# Fitting a nanobody to the helix, strand and loop surface of ParE

The chemical problem at this site is that greasy and polar groups lie side by side. The target, a putative ParE plasmid stabilization protein from Gammaproteobacteria, offers aromatic and aliphatic side chains among glutamines, hydroxyls and positively charged loops. A binder has to cover the hydrocarbon without stranding the groups that need hydrogen bonds. All structures and outcomes here come from a prediction model, and none has been confirmed by experiment.

Target sequence: MAAAKAKFTLSARADLAEIKCYSLEQWGPLQAKSYLHTIKQATELLAEQPRLGKARPDIKINAYSFPVKSHVIYYLAYPEYITVFAVLGESMLPKPHLETRLTN

Starting nanobody: QVQLQESGGGLVAAGGSLRLSCAASGNTSGIMIMGWYRQAPGKERELVASINSDGDTNYADSVKGRFTISRDNAKNTVYLAMASLKPEDTAVYYCAALSPIDPDSSGFGVKFYLYWGQGTQVTVSS

In silico complex, binder last:
């Protein structure tokens, strides 16, 4: 069985780095590693089953969101892969943060 | 840890209707998404419809406007109302449920599992 791919934009990779740094400071390396693994496992699942997320046509026709603990993964679905373009805190307003990532 | 039981499949004439049901049992309190996939002979399994705990739905383009997913949260049961059925809808339909499990009870890490039912055959005759 061939695995589908999850690709990450520069912005999404920066989001993950920020989450890692914050988690290390707040909870230490074991919890940070576990939390990052949770996010990565979720992206792998979404690559296999992209429509499991909530459709976000308010952002873009092929955009989806998926909640993971205190964060939300935002991604674009393509036939053979997904592109993760943001991983934002659950309490952040999504539209202001996301419009600049997809319009420029 | 989650068991899914489908019902409602069968043989139906083109243009007809069917309603599929899927009841979840076991450790159901964490189910985030329930839905239906289908697999026709020689084809890959594809999402048909899904619904999350907030009531948000997704549909495959090929069924949009003809199929309706709904759920009963109190019974952990999801339904697929299929109307205007076409021969190309012939497939085995699988119920699916997405649930997180915290394997270490740490509160920080979970793993997401996609559970599957056994499948129910839907055959649309021309």
């Amino acid at each position: 069985m061939a695995a589908a791919k999850a690709k990450f934009t520069l912005s999404a990779r920066a989001d993950l780095a920020e989450i890692k740094c914050y988690s290390l400071e707040q909870w230490g390396p074991l919890q940070a590693k576990s939390y990052l693994h949770t996010i990565k496992q979720a992206t792998e699942l979404l690559a296999e089953q992209p429509r499991l997320g909530k459709a976000r046509p308010d952002i873009k026709i092929n955009a989806y969101s998926f909640p993971v603990k205190s964060h939300v993964i935002y991604y674009l679905a393509y036939p053979e892969y997904i592109t993760v373009f943001a991983v934002l805190g659950e309490s952040m307003l999504p539209k202001p943060h996301l419009e600049t990532r997809l319009t420029n | 840890q989650v068991q899914l039981q489908e019902s409602g499949g069968g043989l139906v004439a083109a243009g007809g209707s069917l309603r599929l049901s899927c009841a979840a049992s076991g450790n159901t309190s964490g189910i985030m998404i329930m839905g239906w996939y289908r697999q026709a002979p020689g084809k890959e399994r594809e999402l048909v419809a899904s619904i999350n705990s907030d009531g948000d739905t997704n549909y495959a383009d090929s069924v949009k406007g003809r199929f309706t997913i709904s759920r009963d949260n109190a019974k952990n049961t999801v339904y697929l109302a299929m109307a205007s059925l076409k021969p190309e809808d012939t497939a085995v339909y699988y119920c699916a449920a997405l649930s997180p499990i915290d394997p270490d009870s740490s509160g920080f890490g979970v793993k997401f599992y996609l559970y599957w039912g056994q499948g129910t055959q839907v055959t649309v005759s021309s």

Numbering is sequential along each chain and follows no antibody scheme. Initially, the nanobody's CDR3 lies along the target's helical surface from Trp27 to Leu45 and reaches the strand bearing Phe66 and Val68. CDR2 and the nearby framework meet the target loop from Gln49 to Lys54. Every mutant is made from the best design so far and compared with it.

## N58S/F112I

N58S/F112I is predicted to bind far worse, and no reliable pose emerges. In CDR2, Asn58 had hydrogen-bonded to the backbone of the target's Arg51 and Gly53. In CDR3, Phe112 had nestled among the target's Thr38, Gln41, Ala42, Phe66 and Val68. Serine has less reach and isoleucine lacks a flat ring, so either could be responsible. The starting design stays.

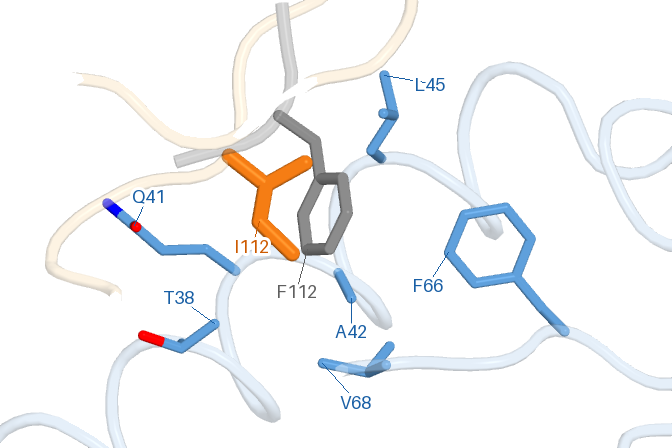
F112I near target Thr38, Gln41, Ala42, Leu45, Phe66 and Val68, with the old side chain gray, the new one orange and target residues blue. Each close-up shows one of several predicted models, with close polar atoms joined by dashes; the text counts only contacts that most of the models share.

## V110G

V110G is predicted to impair binding and is dropped. This CDR3 valine lay against the target's Lys69 while its backbone hydrogen-bonded to Thr38. Glycine could in principle keep that bond, but the mutant's placement is uncertain. A branched side chain may help by restraining the backbone as well as by covering surface.

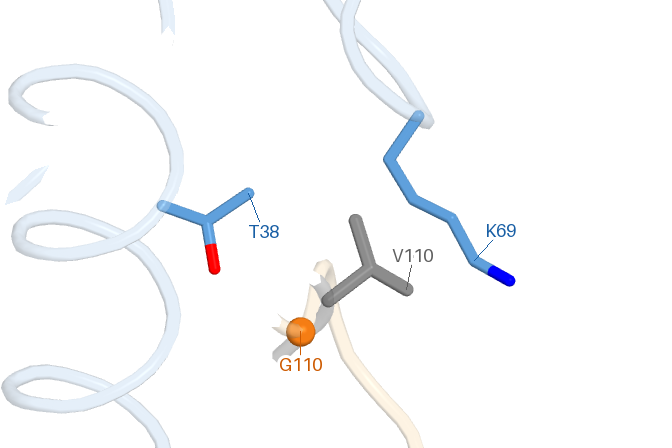
V110G beside the target's Thr38 and Lys69.

## P103T

P103T is predicted to bind better and becomes the best design so far. Neither proline nor threonine at this CDR3 position touches the target consistently. Nearby, however, the binder's Asp104 gains a hydrogen bond to the target's Ser34, and its Phe108 gains contact with Tyr35 and a backbone hydrogen bond to Thr38. Binder Met32 and Leu114 lose contact with target Pro67 and Leu52, respectively. Removing the proline ring perhaps lets the loop settle against the helix.

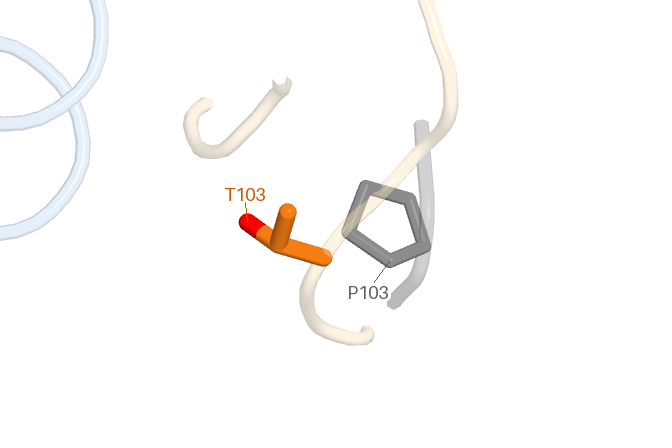
P103T, with no target residue close enough to draw.

## P100A

With P100A the design is predicted to bind worse, so Pro100 stays. This CDR3 position also lacks a steady target contact with either residue. The binder's Asp102 gains a salt bridge to the target's Lys69, and its Val110 rests against that lysine, but its Phe112 loses the target's Val68. This proline may support a useful loop shape, which the added ion pair does not make up for.

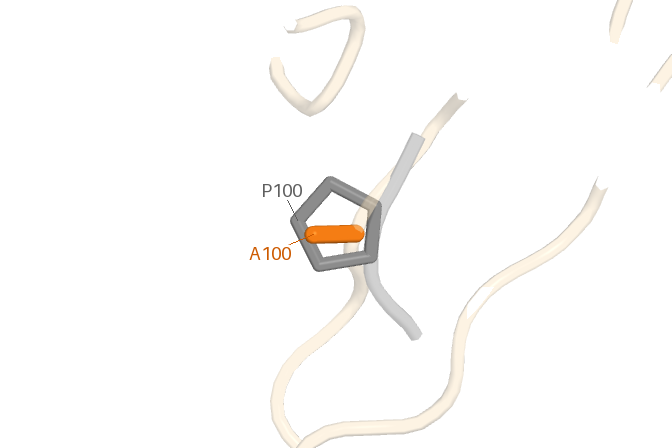
P100A, with no target residue within drawing range.

## S50G

S50G is predicted to impair binding severely and is rejected. Ser50, in CDR2, only grazed the target's Arg51, yet the glycine mutant cannot be placed with confidence. So light a contact does not explain the loss; glycine may loosen the local backbone.

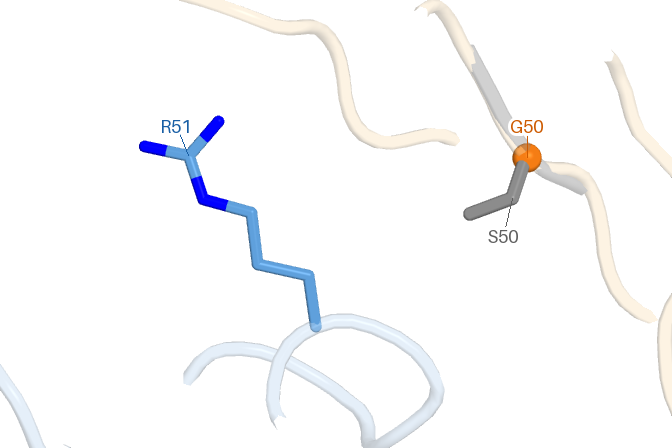
S50G near the target's Arg51, with the mutant laid onto the earlier pose.

## S106G/F108G

S106G/F108G is predicted to bind much worse and is discarded, with no dependable pose. Within CDR3, Ser106 merely brushed the target's Gln31 and Ser34, whereas Phe108 covered Trp27, Gln31 and Tyr35. The pair removes an aromatic contact and adds flexibility, and this mutant cannot separate the two effects.

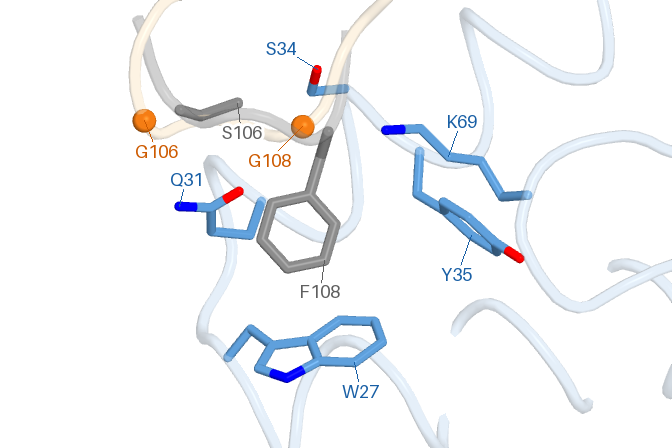
S106G/F108G beside target Trp27, Gln31, Ser34, Tyr35 and Lys69.

## G109M

For G109M, binding is predicted to be far worse, and the glycine is kept. This CDR3 residue skimmed the target's Ser34 and Thr38, and with methionine the model finds no convincing arrangement. The loop may pass too close to the helix for a long side chain, or need a backbone conformation that glycine adopts most easily.

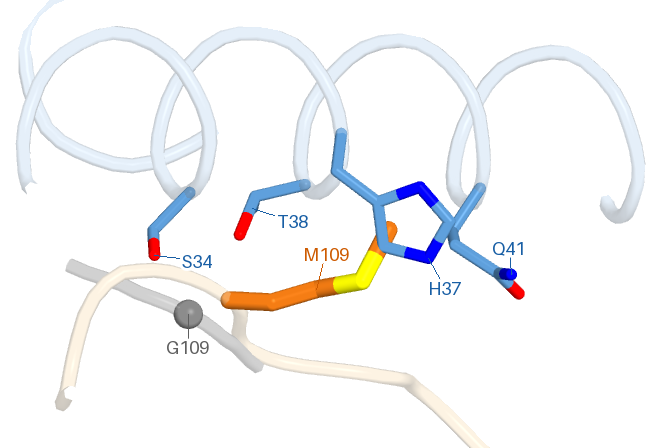
G109M near target Ser34, His37, Thr38 and Gln41, with the mutant laid onto the earlier pose.

## S53N

S53N is predicted to improve binding and joins P103T in the best design so far. Neither the serine nor the asparagine holds a steady contact with the target, so the contacts leave the gain unexplained. Asparagine often suits turns, and an effect on the shape of CDR2 is one possibility.

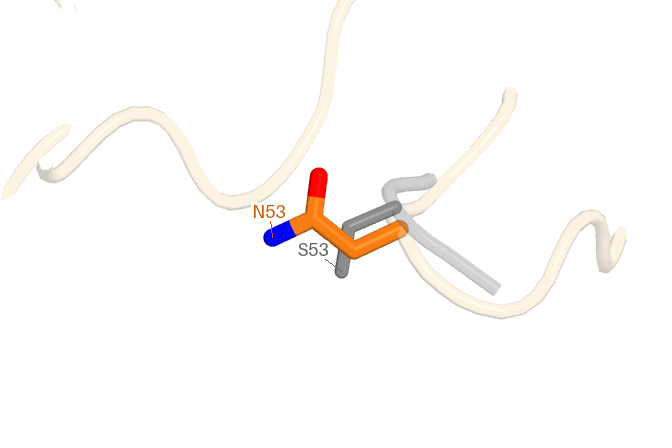
S53N, with no target residue near enough to show.

## Y113P

Y113P is predicted to bind about equally well and is not adopted. Neither residue at this CDR3 position engages the target steadily. Elsewhere, binder Met32 meets target Pro67, binder Asn58 leans on target Arg51, and binder Asp102 pairs with target Lys69, while binder Lys111 leaves target Gln41. The rearrangement brings no net benefit.

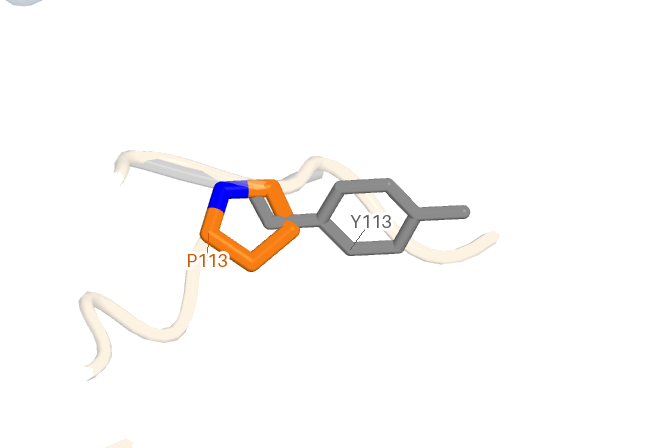
Y113P, with no target residue close enough to appear.

## S50R/G107Y

S50R/G107Y is predicted to bind worse and is set aside. Previously, Ser50 in CDR2 lightly touched the target's Arg51, and the backbone of Gly107 in CDR3 hydrogen-bonded to Lys69. The nanobody now docks differently: its Arg50 forms salt bridges with the target's Glu18 and Glu25 and contacts Cys21, while its Tyr107 lies against Lys5 and Lys7. Added bulk at either position, or a positive charge facing Arg51, could disfavor the original pose.

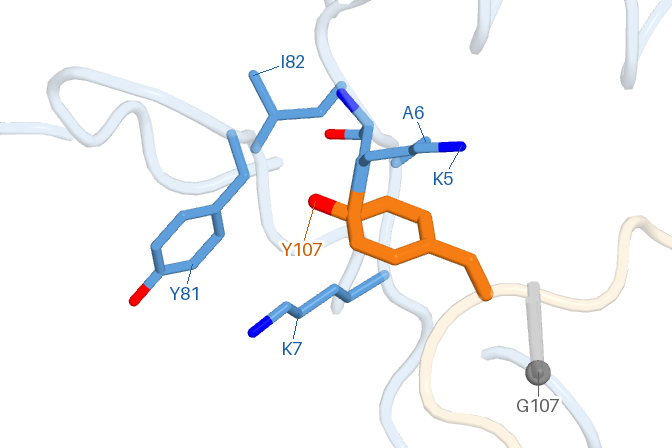
G107Y near target Lys5, Ala6, Lys7, Tyr81 and Ile82, with the old binder laid onto the new pose.

## I33V/S50T

I33V/S50T is predicted to bind better, and both mutations enter the best design so far. In CDR1, the shorter Val33 keeps only a light touch on the target's Leu52, where isoleucine had packed. In CDR2, Thr50 turns a glancing contact into a hydrogen bond to the backbone of the target's Arg51, and the binder's Asn58 now rests against that arginine too. Threonine keeps a hydroxyl on a more restrained side chain, a plausible advantage, but neither mutation is tested alone.

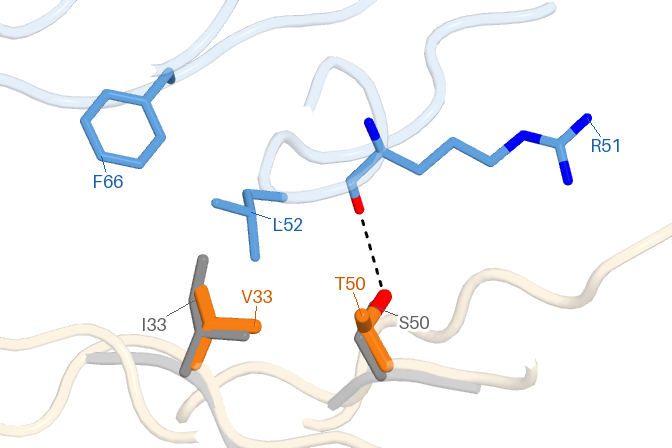
I33V/S50T beside the target's Arg51, Leu52 and Phe66.

## S106N

S106N leaves predicted binding essentially unchanged, so serine stays. Both side chains just reach the target's Gln31 from CDR3. The position seems peripheral enough to accept either small polar residue.

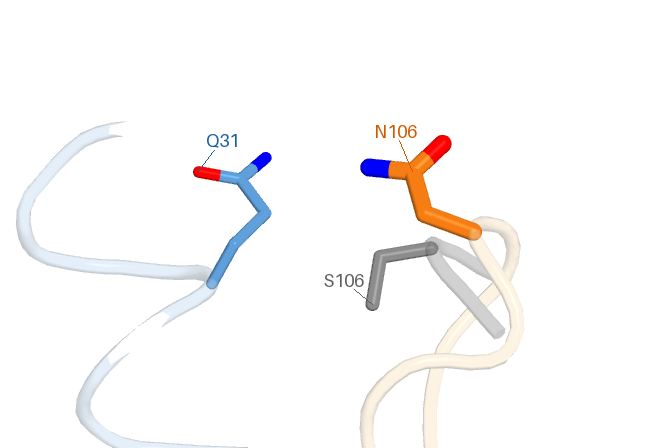
S106N beside the target's Gln31.

## G109N

G109N is predicted to impair binding and is not kept. The asparagine grazes the target's His37 as well as the Ser34 and Thr38 that glycine approached, but the binder's Asp104 loses its hydrogen bond to Ser34. As with methionine, a side chain here seems to disturb how CDR3 sits on the helix.

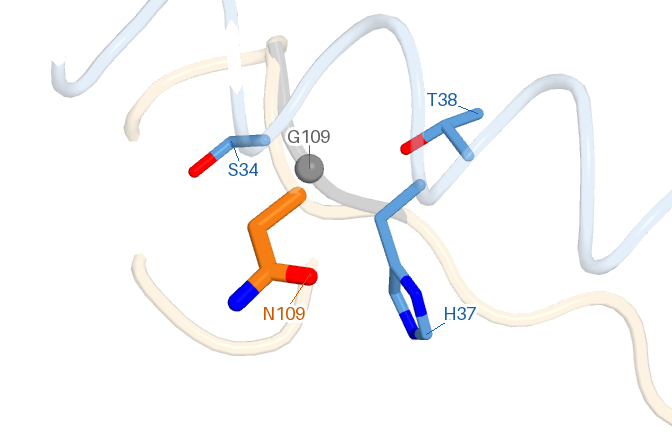
G109N beside the target's Ser34, His37 and Thr38.

## F108N/K111R

F108N/K111R is predicted to bind far worse and is rejected. In CDR3, Asn108 only brushes the target's Ser34 and Tyr35, giving up phenylalanine's packing on Trp27, Gln31 and Tyr35 and the backbone bond to Thr38. The binder's Gly107 also loses its bond to the target's Lys69. Arg111 still lies against the target's Gln41, as lysine did, which casts suspicion on the lost ring without clearing the arginine.

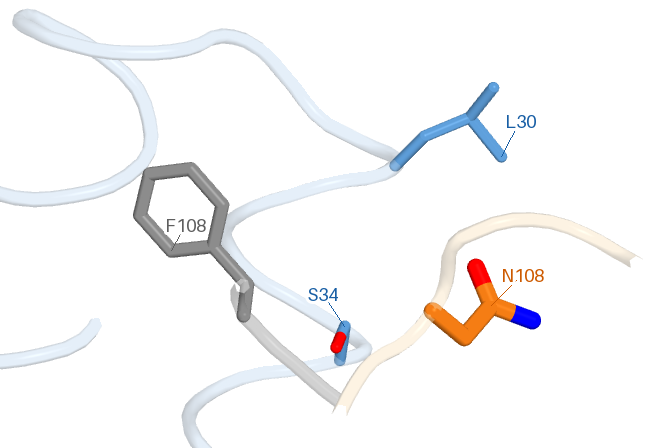
F108N near target Leu30 and Ser34, with the old binder laid onto the new pose.

## G109S/F112S

A large loss of binding is predicted for G109S/F112S, which yields no trustworthy pose and is dropped. One serine adds a side chain where CDR3 skims the target's Ser34 and Thr38. The other replaces the ring between the target's helix and strand with a small polar group. Both could contribute.

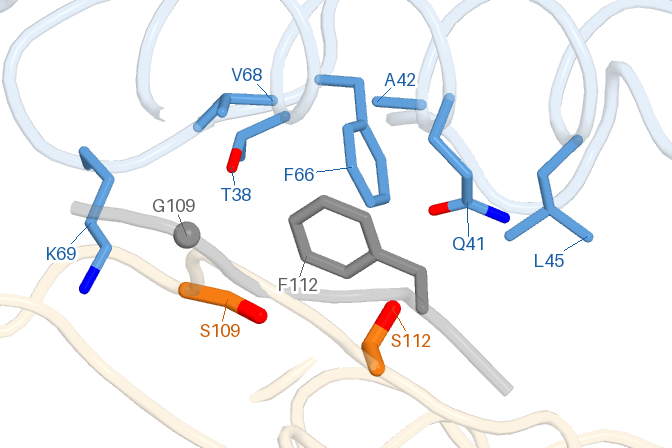
G109S/F112S near target Thr38, Gln41, Ala42, Leu45, Phe66, Val68 and Lys69, with the mutant laid onto the earlier pose.

## F112I

F112I alone is predicted to bind worse, so phenylalanine stays. Isoleucine retains the backbone hydrogen bond to the target's Gln41 and meets Leu45, but loses the ring's packing on Thr38, Gln41, Ala42, Phe66 and Val68. The binder's Phe108 also slips off the target's Tyr35. Hydrophobicity alone seems insufficient: this pocket appears to need the ring's size and shape.

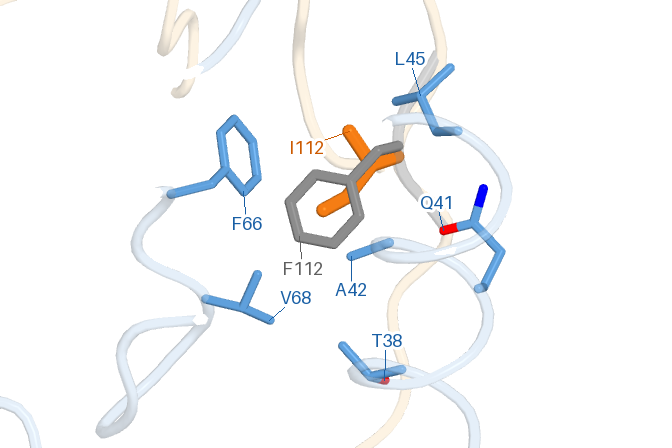
F112I among target Thr38, Gln41, Ala42, Leu45, Phe66 and Val68.

## K111G

K111G is predicted to impair binding and is not carried forward. Lys111 lay against the target's Gln41, which glycine scarcely reaches. With no salt bridge involved, lysine probably contributes through its hydrocarbon stem, or by keeping CDR3 less flexible.

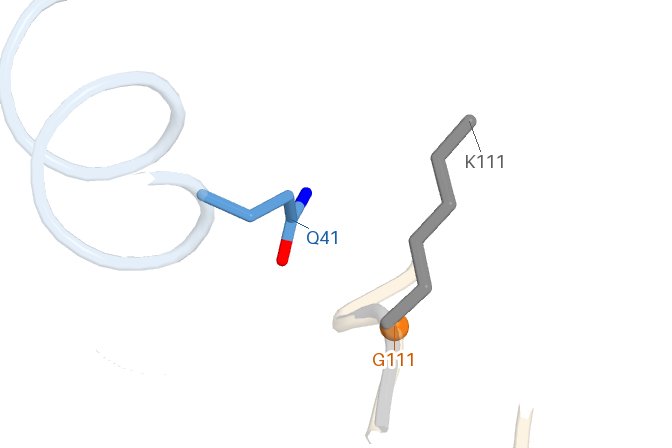
K111G beside the target's Gln41.

## L114H

With L114H, the nanobody is predicted to bind worse, and leucine is retained. Leu114, late in CDR3, packed against the target's Gln49 and Leu52; histidine only grazes these and Leu45. Binder Asp61 gains a salt bridge to target Arg51. Target Gln41 loses the binder's Lys111 and trades a backbone bond from binder Phe112 for one from Val110, while Phe112 gains target Leu45. A polar ring seems a poorer fit than leucine, despite the new contacts.

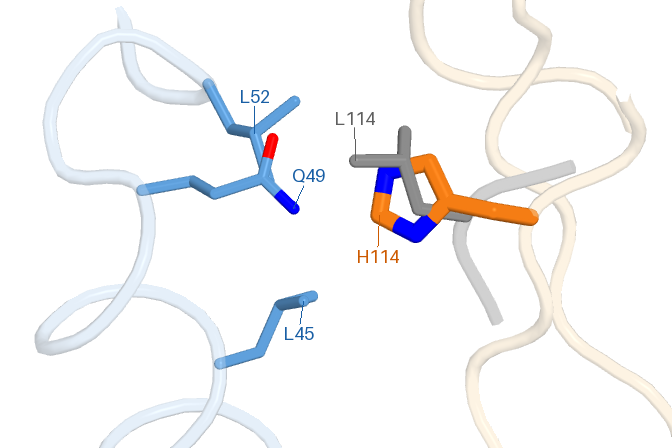
L114H beside the target's Leu45, Gln49 and Leu52.

## F108G

F108G alone is predicted to bind worse and is discarded. Glycine makes only light contact with the target's Ser34 and Thr38, losing the packing on Trp27, Gln31 and Tyr35 along with the backbone bond to Thr38. The ring therefore appears to matter in its own right, probably both covering the aromatic patch and positioning the CDR3 backbone.

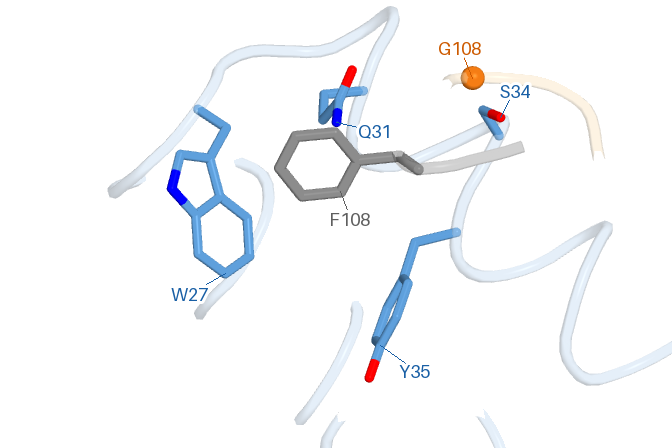
F108G beside target Trp27, Gln31, Ser34 and Tyr35.

## The resulting design

The best design overall carries I33V/S50T/S53N/P103T. It is predicted to bind far better than the starting nanobody, although confidence in its modelled interface is only moderate.

Final nanobody: QVQLQESGGGLVAAGGSLRLSCAASGNTSGIMVMGWYRQAPGKERELVATINNDGDTNYADSVKGRFTISRDNAKNTVYLAMASLKPEDTAVYYCAALSPIDTDSSGFGVKFYLYWGQGTQVTVSS

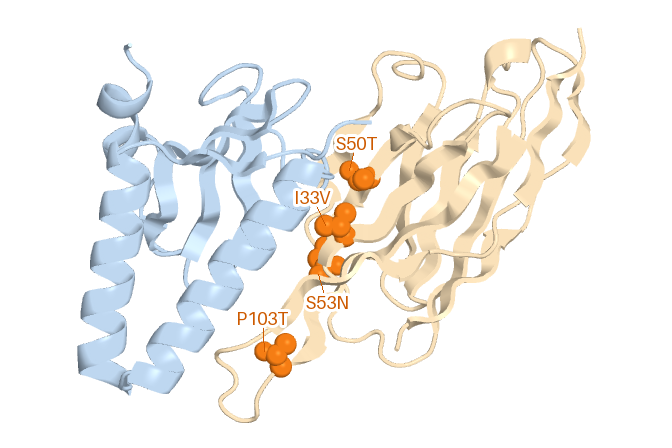
The whole final complex, with the target pale blue, the binder pale orange and side chains that differ from the start as orange spheres.

## What ParE wants from a binder

The predictions favor a CDR3 anchored by aromatic rings: Phe108 on the target's Trp27, Gln31 and Tyr35, and Phe112 between the target's helix and its Phe66 and Val68. Between these anchors they favor glycine at binder position 109, a branched valine at 110 and a long side chain at 111 against the target's Gln41. Binder position 114 prefers leucine to histidine beside the target's Gln49 and Leu52.

At the target's Arg51 loop, the favored design uses compact, neutral hydrogen-bonding side chains, Thr50 and Asn58, to reach the backbone. The binder's Asp56 pairs with the target's Lys54 and its Tyr37 bonds to Gln49, though neither is tested by mutation. Away from direct contact, the predictions favor binder Thr103, Asn53 and Pro100, perhaps for the loop shapes they allow.

They argue against shrinking either phenylalanine, adding a side chain at binder position 109, or putting glycine at 50, 110 or 111. A new salt bridge is not enough reason to keep a mutation, since every mutant that gains one is predicted to bind no better.